Side-chain substitutions in a minibinder directed at Morphogenetic protein

The target is Morphogenetic protein, or possibly one domain of it, with the sequence: MPEIKERPILFSAPMVRAILEGRKTVTRRAIKVQPHIDASGNFCVGRSNYGQDGYGKPVTKHFVKDCCPYGKPGGRLWVRETFMDLLGTGVEHRPTIDSLIQRYCYSADVRPGSFADETRKDYGLKWKPSIHMPRAASRILLEITDVRVERLKDISDEQAQAEGCFFTDYGKHCFHGGHGWKDVGDCQAVAGHQQREGWMWDKTTSHEQCLGSARHAFGNLWNKVNGSDAWDANPWVWVVEFKRVQP

The starting design is a 72-residue minibinder: MTLRELAEKEAESVKKFFKKNEYDEDEIEIVINEIFAELKDYLLDNVDGVSEEEVDAVLEELKEKITEEFLQ

Predicted complex (target, then binder):
Amino acid sequence: MPEIKERPILFSAPMVRAILEGRKTVTRRAIKVQPHIDASGNFCVGRSNYGQDGYGKPVTKHFVKDCCPYGKPGGRLWVRETFMDLLGTGVEHRPTIDSLIQRYCYSADVRPGSFADETRKDYGLKWKPSIHMPRAASRILLEITDVRVERLKDISDEQAQAEGCFFTDYGKHCFHGGHGWKDVGDCQAVAGHQQREGWMWDKTTSHEQCLGSARHAFGNLWNKVNGSDAWDANPWVWVVEFKRVQP
Amino acid sequence: MTLRELAEKEAESVKKFFKKNEYDEDEIEIVINEIFAELKDYLLDNVDGVSEEEVDAVLEELKEKITEEFLQ
């Protein structure tokens, strides 16, 4: 039987949590050879000219079809994440009497500072990076549902939420007459006291961590991963939409 | 293990990972930043008494070396 090729993909613990919680259904990744639009409006990548359609819009479909390193709609991605192999450690356990011994533990399931996190530290157990994860340890299989190319900054708030950004536990911020966004407290939403929700891409512990929109939270994430100037560079990106499927 | 020693060990593992999975230049360019972002968190968690700036400096150096090796 022909095998469906399953390519590995790496996600950080917060992004794995977003996938498991059903919030994250899309990922953006920079394109190595940056596309550009030439003087005639054609979509170009390196030496290739993909043209424009009969309405003056750049044609991207052939570049997407031929060149996306993650694959095509219907293709599959197996998730590598930060993990621990418990085999031989003495703390293997069964989640239920009918379960196999739990061999693998995942950082996404163990929030920093939680009881479980403190317990693993007490036993001297350390997380292993995702690149060390064997295929047998992967618990998340994704099916690609769409692939496209976009400029990074064209991301909408809806797409930033689909990247995993969410309204945080610390609620609304108030403009406070232009002196920086701070906790709303008892402020009324009046002139000079515009209010916004707090957003981030991982759980927050204070209002200072919260940002004014899902899009700002995604920009913060992008810079954390790619460097402090990466968002402002506004590169062309692969946009890969996916859904979870049976592993 | 010092910051430098652990970071260099993991950078060697990254190179082996790319070879084992037959990653080409385009695939490496796409994933390398995410791998190194994870390594930053890993190093901060596993090496006591280091700052984010110290870890960033070491990782940028090592990422640049890997990029030069695989994109040549």
């Amino acid at each position: 039987m022909p095998e469906i090729k399953e390519r590995p993909i790496l996600f950080s613990a917060p992004m794995v949590r977003a996938i498991l919680e059903g919030r994250k259904t899309v990922t953006r990744r920079a394109i190595k050879v940056q596309p550009h639009i030439d003087a005639s409006g054609n979509f170009c990548v390196g030496r290739s000219n993909y043209g424009q359609d009969g309405y003056g819009k750049p044609v991207t479909k052939h570049f997407v079809k031929d060149c996306c390193p993650y694959g095509k709609p219907g293709g599959r991605l197996w998730v590598r994440e930060t993990f621990m192999d418990l085999l031989g450690t003495g703390v293997e356990h069964r989640p239920t009497i009918d379960s196999l011994i739990q061999r693998y533990c995942y950082s996404a399931d163990v929030r920093p500072g939680s009881f479980a996190d403190e317990t693993r530290k007490d036993y001297g157990l350390k997380w292993k990076p995702s690149i060390h994860m064997p295929r047998a340890a992967s618990r998340i299989l994704l099916e690609i549902t769409d692939v496209r190319v976009e400029r990074l900054k064209d991301i909408s708030d809806e797409q930033a939420q689909a990247e995993g950004c969410f309204f945080t536990d610390y609620g609304k911020h108030c403009f406070h007459g232009g002196h920086g966004w701070k906790d709303v407290g008892d402020c009324q939403a009046v002139a000079g006291h515009q209010q916004r929700e707090g957003w981030m891409w991982d759980k927050t512990t204070s209002h200072e961590q919260c940002l004014g929109s899902a899009r700002h939270a995604f920009g913060n994430l992008w810079n954390k991963v790619n460097g402090s100037d990466a968002w402002d560079a506004n590169p062309w990106v692969w946009v890969v939409e996916f859904k979870r499927v049976q592993p | 293990m010092t910051l430098r020693e652990l970071a260099e060990k993991e950078a060697e593992s990254v190179k082996k990972f790319f070879k084992k999975n037959e990653y080409d230049e385009d695939e490496i360019e796409i994933v390398i930043n995410e791998i190194f972002a994870e390594l930053k968190d890993y190093l901060l968690d596993n090496v006591d008494g280091v700052s984010e700036e110290e870890v960033d400096a070491v990782l940028e150096e090592l990422k640049e070396k890997i990029t030069e090796e695989f994109l040549q």

All structures and binding outcomes here are predictions, with no measurements behind them.

The first trial makes I30T in the binder's second helix, and predicted binding is much stronger. I30 lies against target R29, P69 and Y70, whereas threonine keeps only R29. Binder D24 now reaches P69 and E27 reaches Y70, although binder V14 and E29 lose touch with target I131 and K32. The smaller side chain may let its neighbours settle closer to the target. This variant becomes the working design.

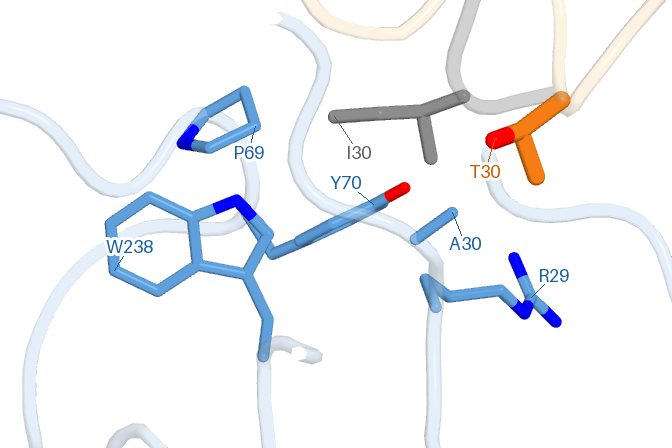
I30T beside target R29, P69 and Y70, with the old side chain gray, the new one orange and target residues blue. Only one of the repeated predictions is pictured each time, with dashes for its possible hydrogen bonds; the text counts only contacts that most of the models share.

With N46D, further along that helix, predicted binding is essentially unchanged. A hydrogen bond to target K126 becomes a salt bridge, and binder E22 and D45 pair with target R80 and K121. Such pairs may repay little more than the cost of displacing water. N46 is retained.

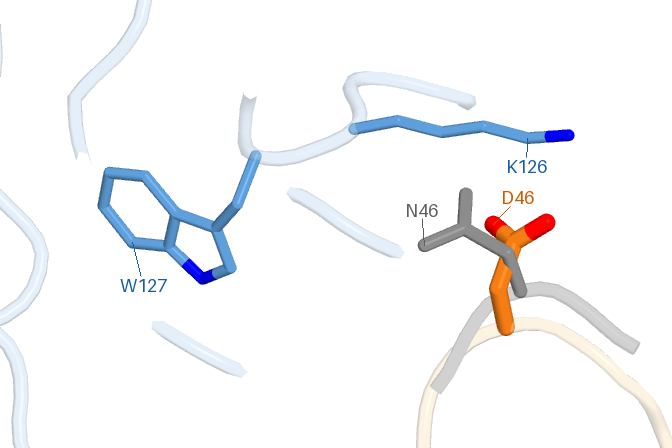
N46D with target K126 and W127.

Y23W, in the loop between the binder's first two helices, is predicted to be severely damaging. Both rings rest on target P8, so that contact does not explain the loss, though the bulkier indole may fit the site poorly. The working design keeps tyrosine.

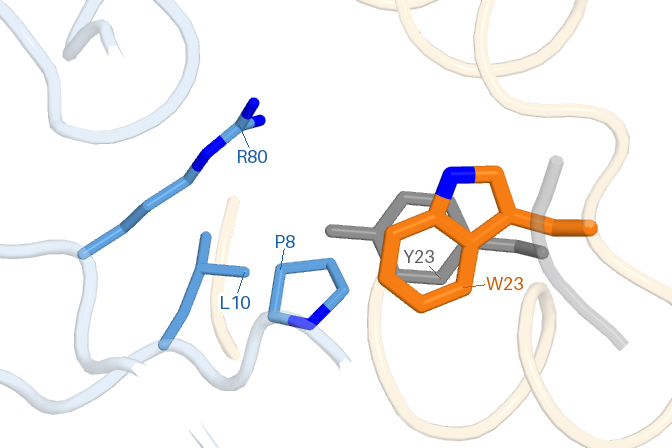
Y23W with target P8, L10 and R80.

Predicted binding is reduced by E10M in the first helix. The glutamate's hydrogen bond to target H132 gives way to a nonpolar contact with P129. Leaving the histidine without a polar partner is a plausible cost, and the substitution is dropped.

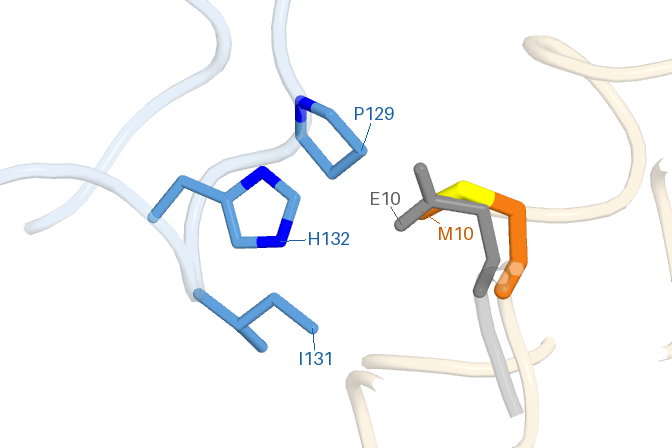
E10M near target P129, I131 and H132.

The fifth trial combines F17Y, D24T and Y42F, and predicted binding is much weaker. In the first helix, Y17 keeps the contacts with target R80 and I131 and adds a hydrogen bond to R80, while F42 stays on target P129. In the loop, T24 only grazes target P69, and binder E27 leaves target Y70. Loosening there could be responsible, but this trial cannot separate the substitutions, and the set is rejected.

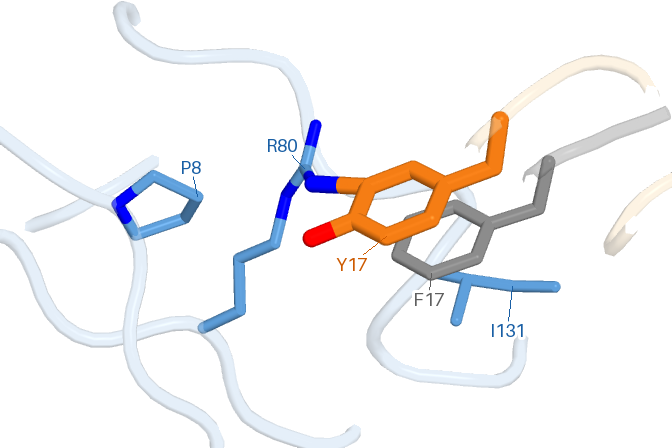
F17Y with target P8, R80 and I131.

Made alone, Y42F is predicted to be advantageous. Either ring, projecting from the second helix, lies against target P129, and this nonpolar contact may be better served without a hydroxyl. The hydrogen bond from binder N21 to target R80 disappears, as it has in every variant since I30T, so it says little about outcome. F42 enters the working design, which points to F17Y, D24T or their combination as the source of the preceding loss.

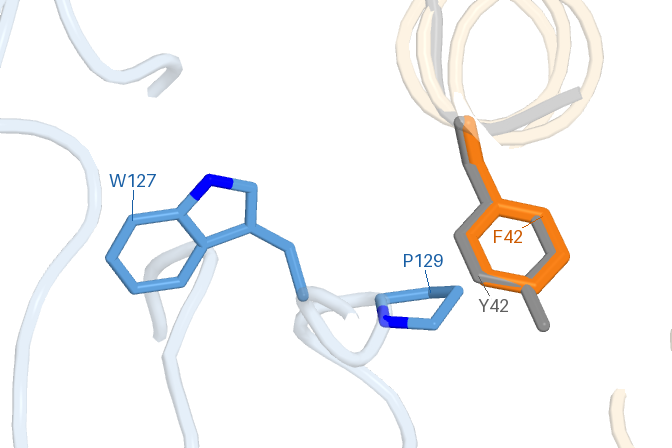
Y42F beside target W127 and P129.

D24P leaves predicted binding far weaker. Proline touches target P69 just as aspartate does, so the contacts offer no explanation. Its ring restricts the backbone and removes an amide hydrogen, which may disturb a loop shape that aspartate supports. D24 stays.

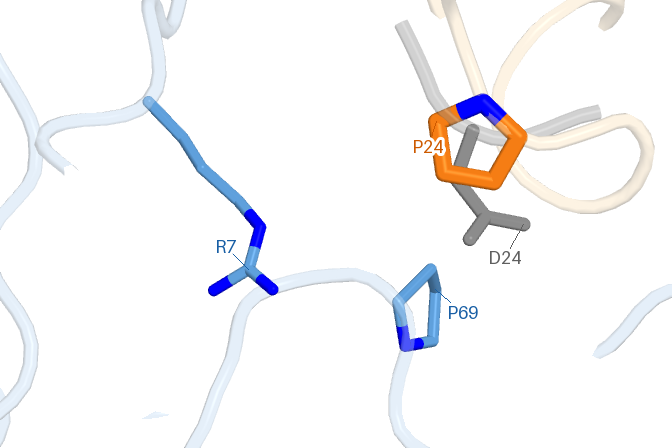
D24P with target R7 and P69.

When E10L, F17A and N21D are introduced together, predicted binding is improved. L10 has no lasting target contact, and neither residue at loop position 21 has one. A17 gives up target R80 but touches I131 and H132. Binder Y23 also reaches I131, while D45 loses its salt bridge to target R120. Binder S13 takes over the hydrogen bond to H132, which may explain why losing E10 is acceptable here but not in E10M. No single substitution can be credited, and all three are carried forward.

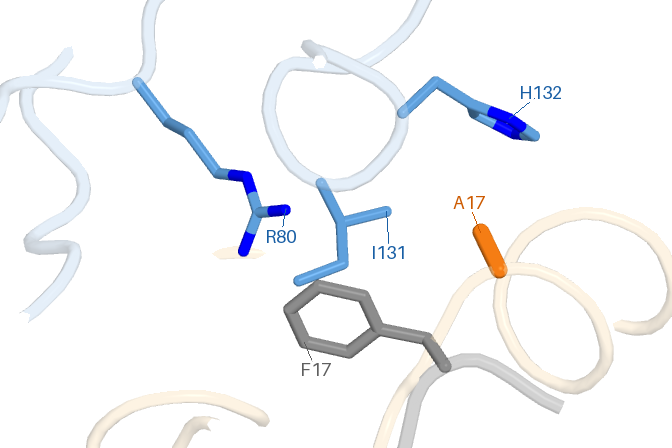
F17A with target R80, I131 and H132.

E27M, early in the second helix, is predicted to be tolerated, without benefit. Methionine meets target P69 and Y70 as glutamate does, suggesting that this contact does not need a charge. The working design retains E27.

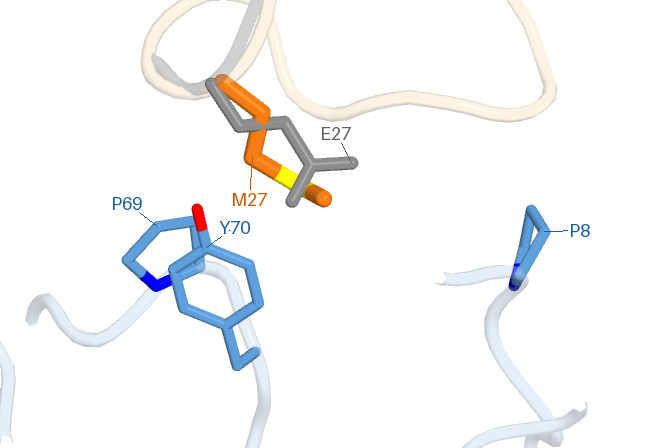
E27M near target P8, P69 and Y70.

Predicted binding stays about level with D45E. Aspartate at this second-helix position has no stable partner, whereas the longer glutamate forms a salt bridge with target R120 but also approaches the negative D117. Attraction and repulsion may cancel, and the substitution is not adopted.

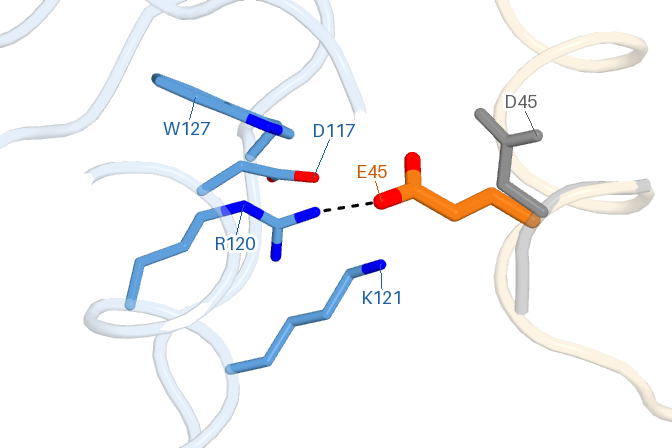
D45E among target D117, R120 and K121.

The eleventh trial joins S13G, E25D and K65A, with little change in predicted binding. Glycine forfeits the hydrogen bond to target H132, so that bond seems dispensable in this background and may not fully account for the E10M result. Either acid at binder position 25 only brushes target K32, and position 65, in the third helix, has no steady contact. None is kept.

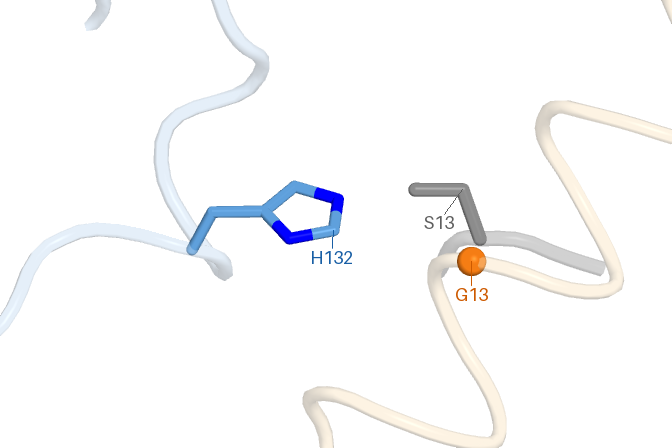
S13G beside target H132.

F42L leaves predicted binding about the same. In the working design F42 now rests against target W127, while leucine contacts P129, and binder D45 gains salt bridges to target R120 and K121 but nears D117. A nonpolar side chain appears sufficient here, aromatic or not. Phenylalanine remains.

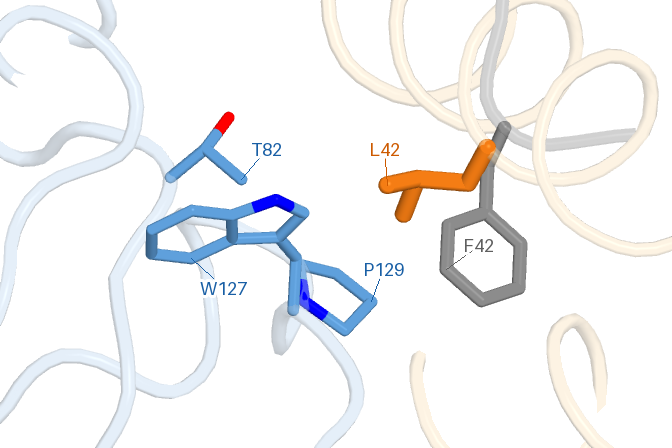
F42L with target T82, W127 and P129.

F18L, just beyond the first helix, is predicted to be tolerated. Both side chains contact target I131, and leucine presumably preserves enough hydrophobic surface, even though binder V14 loses touch with that residue. The working design is unaltered.

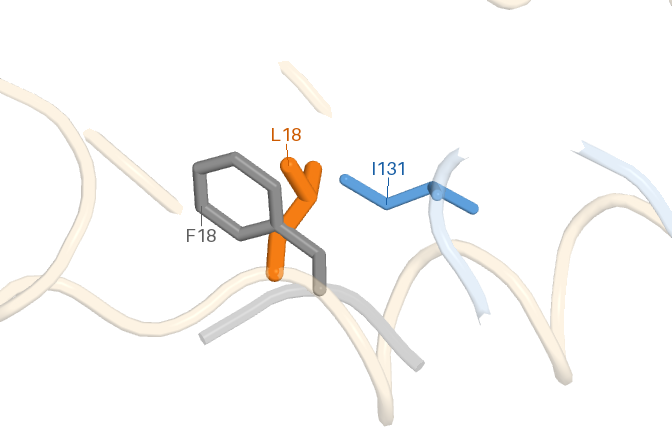
F18L beside target I131.

With E38I in the second helix, predicted binding is sharply reduced. Glutamate hydrogen-bonds to target T82 and to both the side chain and backbone of S130, while lying against P129. Isoleucine's side chain can make none of these bonds, and the variant cannot be placed reliably on the target. E38 therefore appears to be a polar anchor, and it is retained.

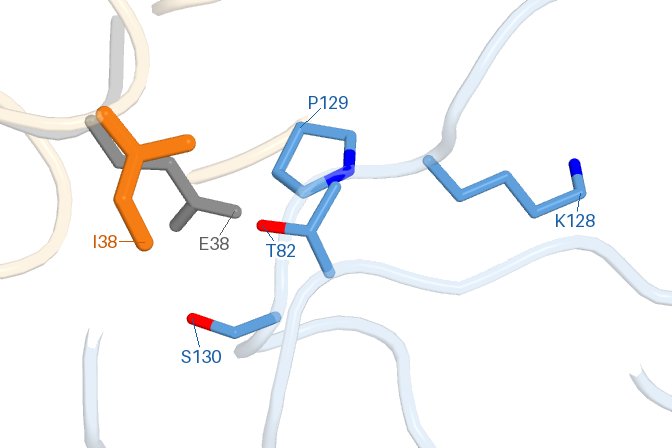
E38I, overlaid on the working design's pose, with target T82, P129 and S130.

For E27A, predicted binding is effectively unchanged. Even alanine maintains the contacts with target P69 and Y70, which, together with E27M, suggests that the atoms nearest the backbone suffice. The substitution is not taken up.

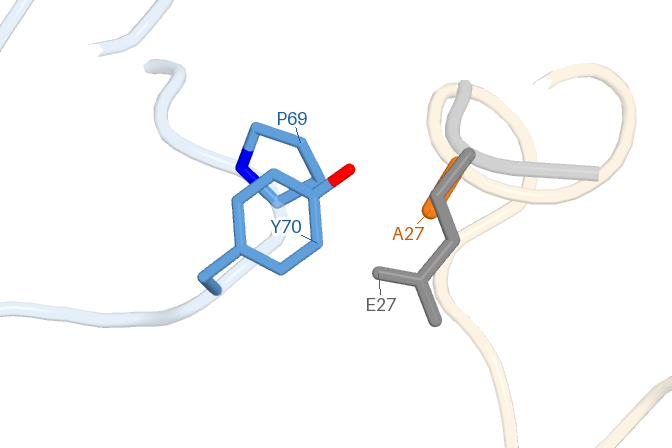
E27A with target P69 and Y70.

The best design overall comes from the eighth trial and carries E10L, F17A, N21D, I30T and Y42F. Its interface is confidently modelled, and its predicted binding is much stronger than that of the starting design.

Its sequence is: MTLRELAEKLAESVKKAFKKDEYDEDEIETVINEIFAELKDFLLDNVDGVSEEEVDAVLEELKEKITEEFLQ

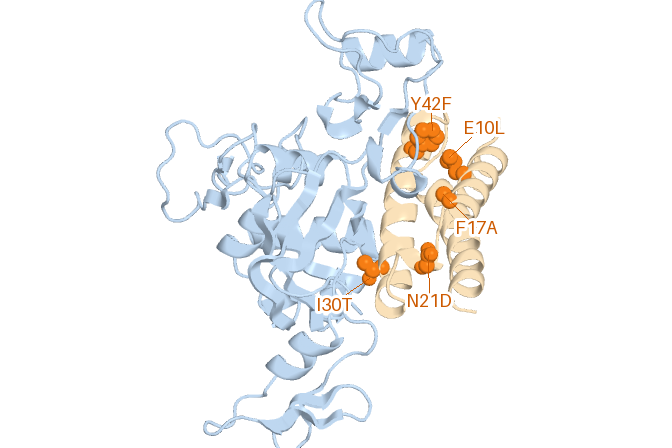
The final complex, with the target pale blue, the binder pale orange and side chains that differ from the start as orange spheres.

The predictions favor a binder with glutamate at position 38 facing target T82 and S130, the small threonine at 30 beside target R29, and phenylalanine or leucine at 42 near target W127 and P129. They also favor a loop that keeps Y23 against target P8, R80 and I131, and D24 against P69. Nonpolar binder residues 14, 17, 18 and 35 surround I131, with alanine at 17 supported only alongside L10 and D21. Salt bridges from binder E34 and D41 to target R29 and K224 persist, but their value is untested.

Binder position 27 is permissive, and extra charge pairs at 45 and 46 bring no predicted gain. The changes to avoid are a hydrophobic replacement for E38, tryptophan at 23, proline at 24, methionine at 10 on its own, and F17Y combined with D24T.